Nanobody design against a PTS transporter subunit

The target is PTS lactose/cellobiose transporter subunit IIA from Collinsella.

Target sequence: MDKRAQRCLVALAQQQKGYCTMTPDEELQVFKLISTAGTAKSAYMEAIKHAKDGRADKSPALIADGDANFLESHDVHLEMISSAAQGVNAPASLIQVHAEDQLMATEVTKAFARELVDLYRMIDAMQNRIDELEKKVNAA

Starting nanobody, numbered sequentially along its chain: EVQLQASGGGLVQAGGSLRLSCAASRSLDDLLMNGWYRQAPGKQRELVASILITGSTVYPDSVKGRFAISRDNAENTVYLQMNSLKPEDTAVYYCNTATWDFLVFWGQGTQVTVSS

Predicted complex (target, then binder):
């Protein structure tokens, strides 16, 4: 499904008032989840990009920023779970379902961010050793 | 990648009005959410308005009834109308956006100063 079709389906589903309409509290929870999880995901992606570009020393601060925002997103998600457990069997809106799957995408990004940064650091170290060996060979 | 350009800040007297603009580098129809935040000296950045692609809006109590967020899809621009301004509203204002896959992008700040 292309992005335009996906956006149209979500917009149409939200126009079906009385069944899938979010309450103001649910809308605030979705906003908070998008903001915190999205900030975390962006920070993790930036950390990976810096490491890929030979600036891995900048990556730990970005991972820490990602972790802080991810923790906030987890707290928001816990509030959403707690509210559903106290409520009725109302179906979730499509935008809430999308927010849930993107939180999981952020968690996957988090899980790999440190691993990829470490991998790029190892690649840089290997390149530096190759460069030093080449200098010794050329000087001989 | 979404680039955002915030503008419209300035000096205004208490009780006055100001409209901030946030121009986006791509169609607003491709963006899940747009928001306005502010940061006063020595304080943390705080939300002042948000609008979802559905048209739903969220405001904190401190600005509810005084601030209004809106979108102009033809101009790819998100607005923040600020009315009944107070000295406490003095801050650097930032706009942001979230894409459909939850990537968040921020604009540069624009200074708003409300004199008594």
């Amino acid at each position: 499904m292309d992005k335009r079709a996906q956006r149209c389906l979500v917009a149409l589903a939200q126009q079906q008032k009385g069944y899938c309409t979010m309450t103001p509290d649910e809308e605030l929870q979705v906003f908070k989840l998008i903001s915190t999880a999205g900030t975390a995901k962006s920070a993790y992606m930036e950390a990976i990009k810096h490491a890929k570009d030979g600036r891995a020393d900048k990556s730990p601060a970005l991972i820490a920023d990602g972790d802080a925002n991810f923790l906030e997103s987890h707290d928001v998600h816990l509030e959403m779970i707690s509210s559903a457990a106290q409520g009725v069997n109302a179906p979730a809106s499509l935008i809430q379902v999308h927010a849930e799957d993107q939180l999981m995408a952020t968690e996957v990004t988090k899980a790999f961010a440190r691993e990829l940064v470490d991998l790029y650091r190892m690649i840089d170290a290997m390149q530096n050793r190759i460069d030093e060996l080449e200098k010794k060979v050329n000087a001989a | 990648e979404v680039q955002l350009q915030a503008s419209g800040g300035g000096l205004v007297q208490a009780g006055g009005s100001l409209r901030l603009s946030c121009a986006a580098s791509r169609s607003l129809d491709d963006l899940l959410m747009n928001g306005w935040y502010r940061q006063a000296p020595g304080k943390q950045r705080e939300l002042v308005a948000s609008i979802l692609i559905t048209g739903s809006t969220v405001y904190p109590d401190s600005v509810k009834g005084r601030f209004a967020i809106s979108r102009d899809n033809a101009e790819n621009t998100v607005y923040l109308q600020m009315n009944s301004l107070k000295p406490e509203d003095t801050a650097v204002y930032y706009c942001n956006t979230a894409t459909w896959d939850f990537l968040v992008f921020w604009g540069q700040g624009t200074q708003v100063t409300v004199s008594s």

All structures and binding effects described here are computed predictions, not laboratory measurements.

Problem. The binder's S56, in CDR2, lies against target E27 and hydrogen-bonds to it. What does S56→G do?

Solution. The substitution is predicted to be advantageous, and this variant becomes the working design. Glycine only grazes E27, while binder I53 now meets target V10 and binder W100 meets target M1. Losing the side chain may let the loop settle more comfortably.

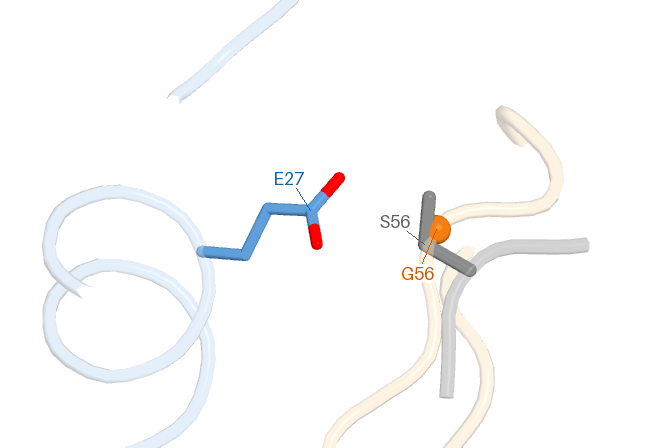
S56→G beside target E27, with the old side chain in gray, the new one in orange and target residues in blue. The close-ups each come from a single predicted structure, whose polar contacts are dashed; the text counts only contacts that most of the models share.

Problem. T54, also in CDR2, rests on target I95. How does the larger leucine of T54→L fare?

Solution. The prediction is that it is damaging, so T54 stays. Leucine finds no lasting contact with the target, suggesting that this spot suits a shorter side chain.

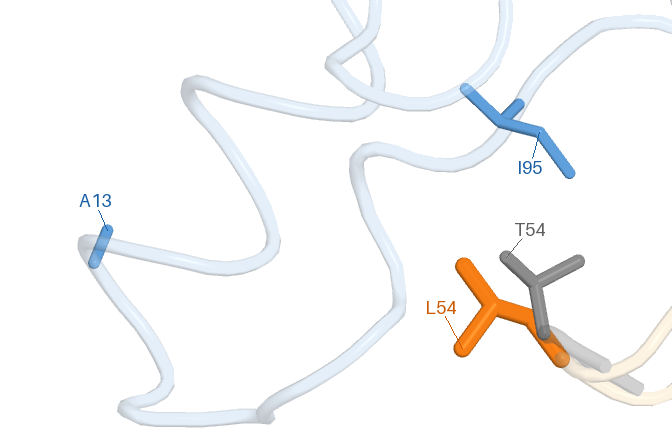
T54→L with target A13 and I95.

Problem. Binder I53 touches target V10. What follows from shortening it with I53→V?

Solution. This is predicted to be tolerated, without gain, and is not kept. Valine leaves V10 and just brushes target I95, so the V10 contact seems dispensable.

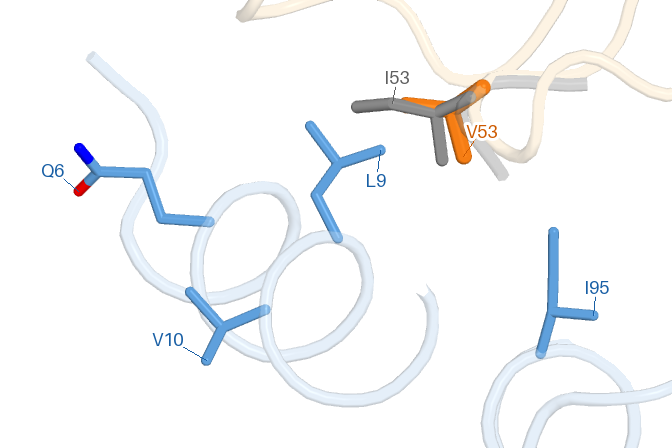
I53→V with target Q6, L9, V10 and I95.

Problem. In CDR3, W100 contacts target M1, Q6, L9 and H98, hydrogen-bonding to Q6 and, through backbone, to H98. What about W100→H?

Solution. Predicted binding hardly moves, and W100 remains. Histidine retains only the backbone bond to H98, which suggests that the large indole ring is not essential.

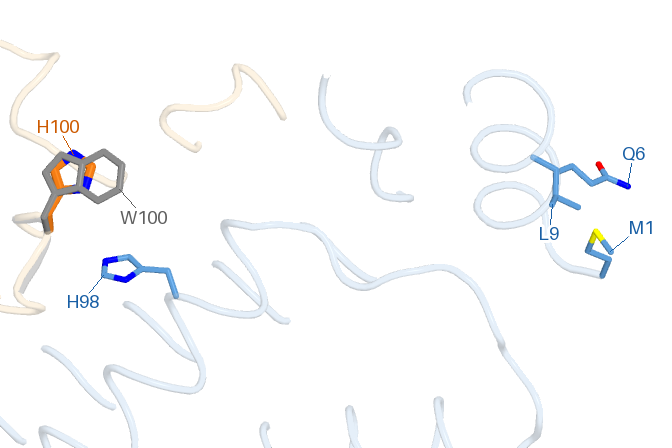
W100→H with target M1, Q6, L9 and H98.

Problem. D30, in CDR1, forms a salt bridge with target K3. What happens when D30→S removes the charge?

Solution. The change is predicted to be neutral and is set aside. Serine has no stable target contact. The bridge probably adds little, as is common for ion pairs that compete with water.

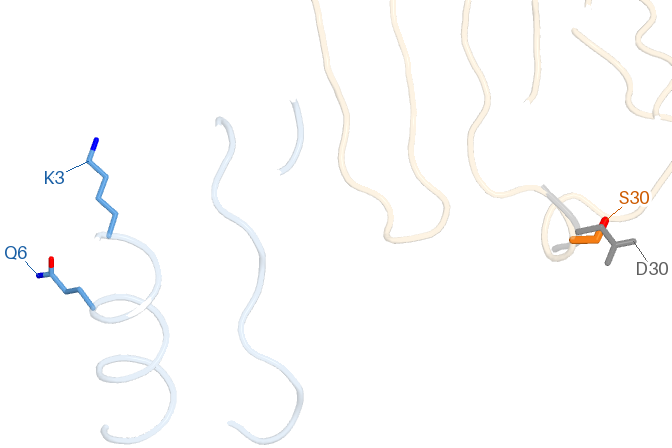
D30→S with target K3 and Q6.

Problem. V104, in CDR3, sits against target G38 and makes a backbone hydrogen bond with target S42. What is the effect of V104→Y?

Solution. Tyrosine is predicted to be damaging and is dropped. It lies on target I34 and S35 and hydrogen-bonds to their backbone, but the original contacts disappear. A bulky ring may prevent the close approach that the S42 bond needs.

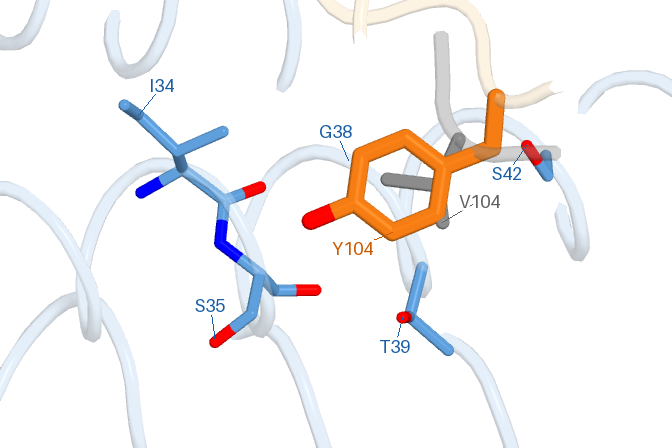
V104→Y with target I34, S35, G38, T39 and S42.

Problem. V58, in CDR2, leans on target L28. How does tyrosine do here, in V58→Y?

Solution. It is predicted to be tolerated but no better, so V58 stays. The ring still meets L28, and binder Y37 and L52 gain contact with target F31. There appears to be room for either size.

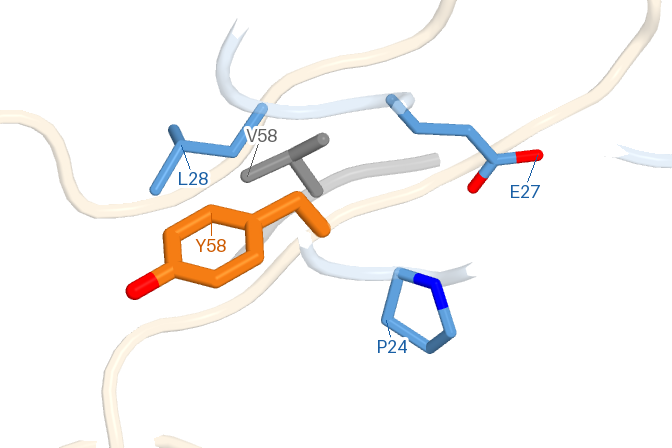
V58→Y with target P24, E27 and L28.

Problem. The binder's F102, in CDR3, nestles among target L33, I34, A37, G38, A99 and Q102. What does F102→Q bring?

Solution. This substitution is predicted to be severely damaging and is discarded. The complex can no longer be modelled with confidence, so its contacts cannot be read. Plausibly, a polar amide is a poor filling for this largely nonpolar patch.

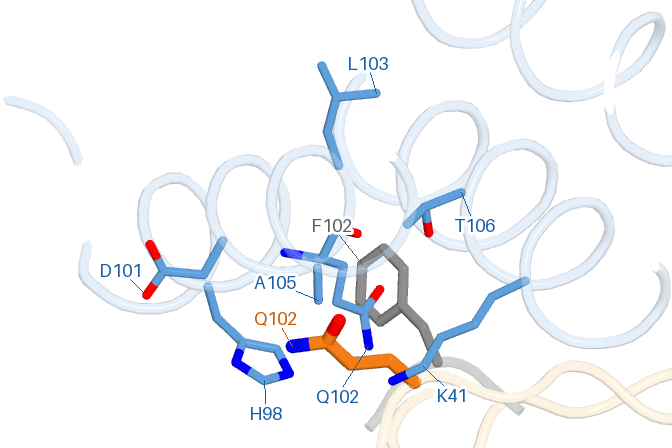
Binder F102→Q with target K41, H98, D101, Q102 and L103.

Problem. Return to binder D30 and its salt bridge with target K3. What if D30→E keeps the charge but lengthens the side chain?

Solution. Glutamate is predicted to be tolerated, with no benefit, and D30 remains. It holds no steady contact with the target. As with serine, the bridge seems to be expendable.

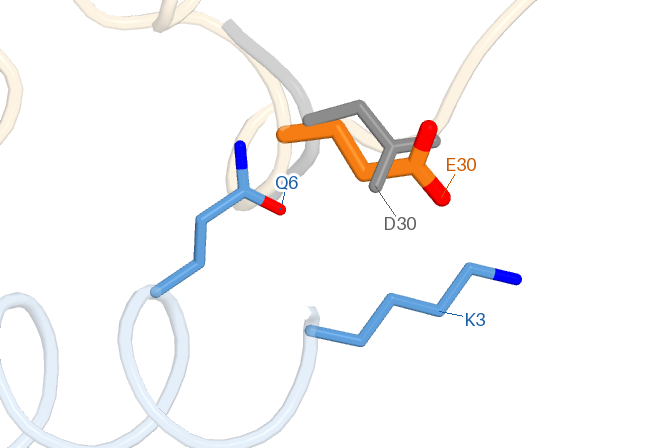
D30→E with target K3 and Q6.

Problem. The neighbouring D29 only skims target Q6. How does D29→S compare?

Solution. The predicted effect is negligible, and the working design stands. Serine does not reliably reach the target. Contacts shift elsewhere, but position 29 itself looks peripheral.

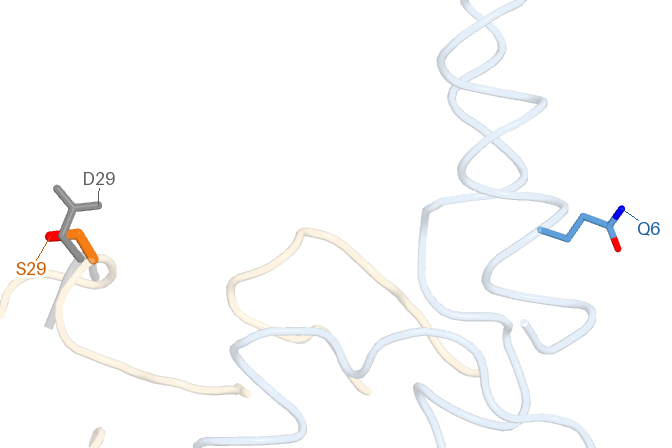
D29→S with target Q6.

Problem. Binder F102 still occupies the patch around target I34, A37 and A99. What comes of F102→M?

Solution. Methionine is predicted to be advantageous and joins G56 in the working design. It contacts a smaller area, target I34, A37 and Q102, while binder M33 gains target S35. Unlike glutamine it is nonpolar, and its flexibility may give an easier fit than a rigid ring.

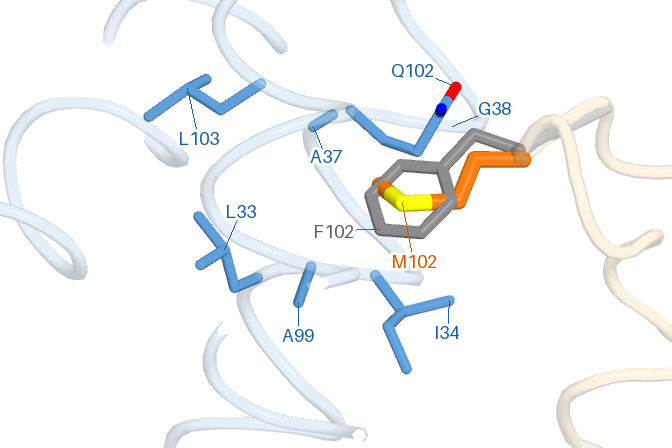
Binder F102→M with target L33, I34, A37, G38, A99, Q102 and L103.

Problem. L32, in CDR1, packs against target I34, I95 and H98. What is the result of L32→E?

Solution. It is predicted to be strongly damaging, so leucine stays. Glutamate still touches I34 and H98, and even hydrogen-bonds to H98, but it loses I95, and binder W100 loses its backbone bond to H98. Burying a charge beside nonpolar residues probably costs more than the new bond returns.

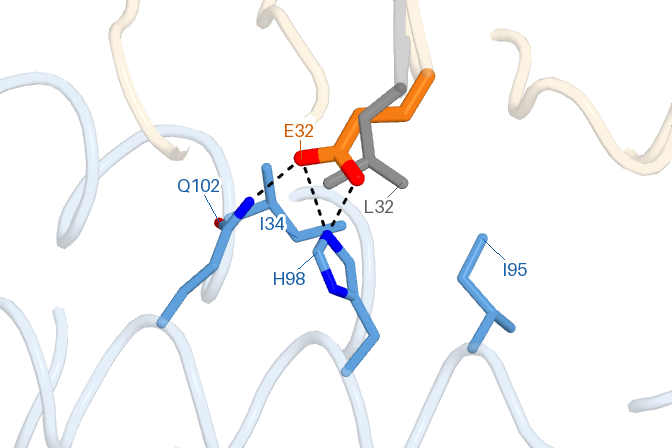
L32→E with target I34, I95, H98 and Q102.

Problem. L52, in CDR2, covers target V30, F31 and I95. What happens with L52→G?

Solution. The variant is predicted to be damaging and is not adopted. Glycine has no persistent target contact, and binder L32 and L47 lose target I34 and F31, respectively. New contacts elsewhere apparently cannot make up for the missing hydrophobic bulk.

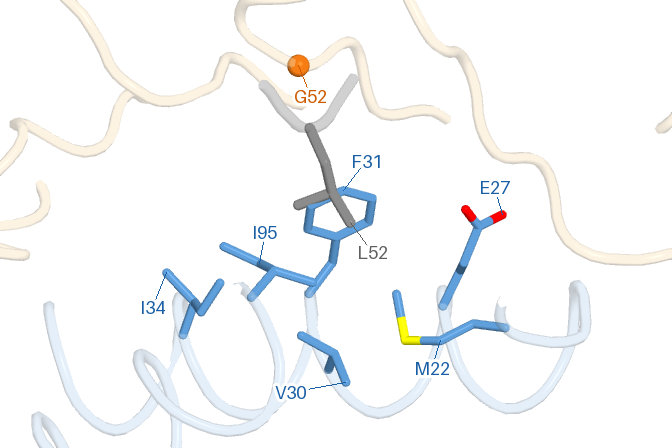
L52→G with target M22, E27, V30, F31, I34 and I95.

Problem. Binder G56 lies just within reach of target E27. How does G56→N turn out?

Solution. Asparagine is predicted to be damaging, and glycine is retained. The new side chain scarcely meets E27, while binder L32 loses target I34 and H98. Since glycine also outperforms serine, the loop may favor its backbone freedom or small size.

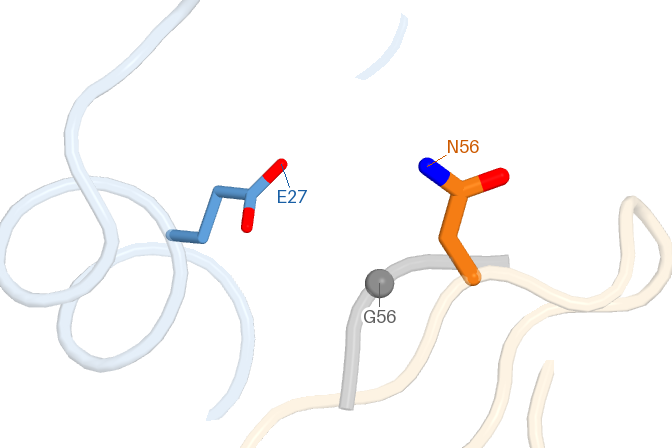
G56→N with target E27.

Problem. The binder's N34, in CDR1, makes only glancing contact with target F31. What does a charge do here, in N34→D?

Solution. It is predicted to be tolerated, with no improvement, and N34 stays. Aspartate makes no consistent target contact, so its charge probably lies clear of the binding surface.

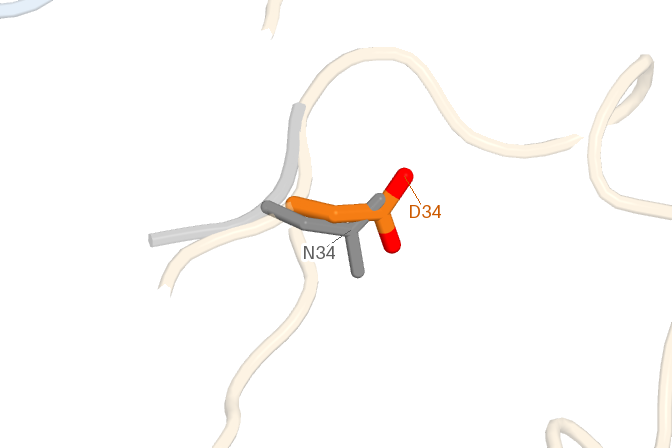
N34→D, with no target residue close enough to be drawn.

Problem. Binder A98, in CDR3, is only lightly in contact with target I34. What does A98→N do?

Solution. The substitution is predicted to be highly advantageous and enters the working design. Asparagine packs against I34, although binder M102 loses target A37 and binder V104 loses target G38 and T39. The larger, neutral side chain may fill a gap or support the loop, but the contacts alone do not explain so large a gain.

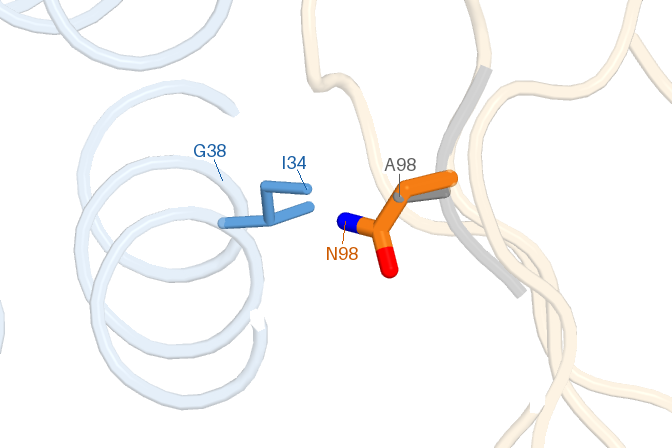
Binder A98→N with target I34 and G38.

Problem. Binder N98 now rests against target I34. How does the similarly shaped aspartate of N98→D behave?

Solution. The predicted damage is severe, and N98 is kept. Aspartate still contacts I34, so shape is unlikely to be the cause. More probably, a negative charge is costly beside this nonpolar residue, or the amide's ability to donate hydrogen bonds matters.

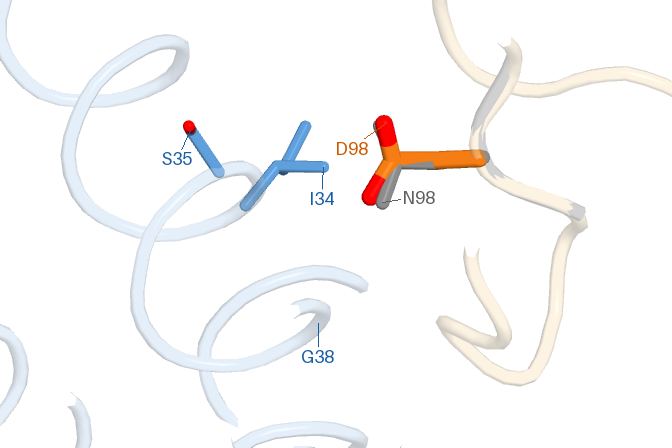
Binder N98→D with target I34, S35 and G38.

Problem. Binder T54 still lies on target I95. What is the effect of trimming it with T54→S?

Solution. Serine is predicted to be tolerated but offers no gain, so threonine remains. It only brushes target M22 and I95, and binder L32 and L52 lose I95. Together with the leucine result, this suggests that a small polar residue suffices here.

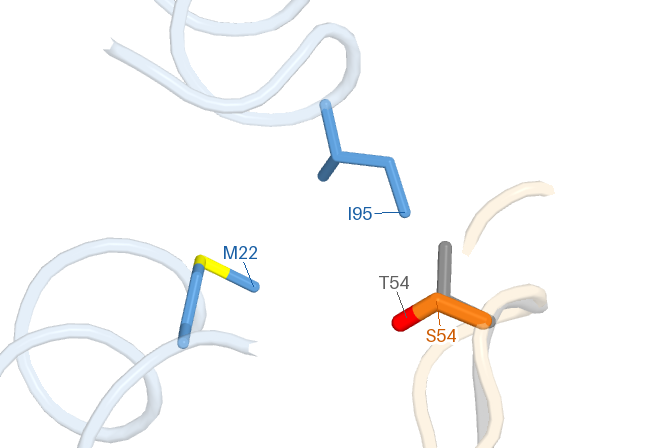
T54→S with target M22 and I95.

The best design overall carries S56→G, F102→M and A98→N. It is predicted to bind far better than the starting nanobody, with a confidently modelled interface.

Final sequence: EVQLQASGGGLVQAGGSLRLSCAASRSLDDLLMNGWYRQAPGKQRELVASILITGGTVYPDSVKGRFAISRDNAENTVYLQMNSLKPEDTAVYYCNTNTWDMLVFWGQGTQVTVSS

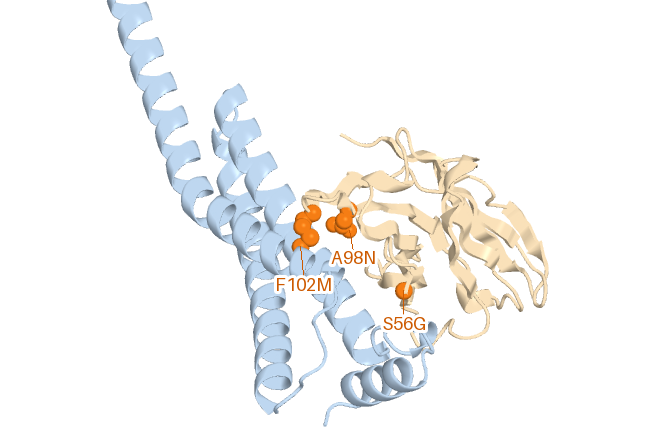
The whole final complex, with the target in pale blue, the binder in pale orange and side chains that differ from the start as orange spheres.

The predictions favor a binder that covers the nonpolar helical surface formed by target V30, F31, I34 and I95. Binder L32 and L52 supply hydrophobic bulk there, with M33, L47, S50 and V58 also meeting target F31. Against target I34, they favor a flexible nonpolar methionine at binder position 102 and a neutral asparagine at binder position 98. CDR3 adds backbone hydrogen bonds from W100, D101 and V104 to target H98, K41 and S42, respectively. In CDR2, glycine is preferred at 56 and a small polar residue at 54.

On the binder, the predictions argue against a negative charge at 32 or 98, glutamine at 102, loss of the side chain at 52, and larger residues at 54, 56 or 104. Positions 29, 30, 34, 53, 58 and 100 accept the substitutions tried with little predicted change. A new hydrogen bond is no guarantee of improvement here, and keeping the nonpolar surface well covered and free of buried charge appears to matter more.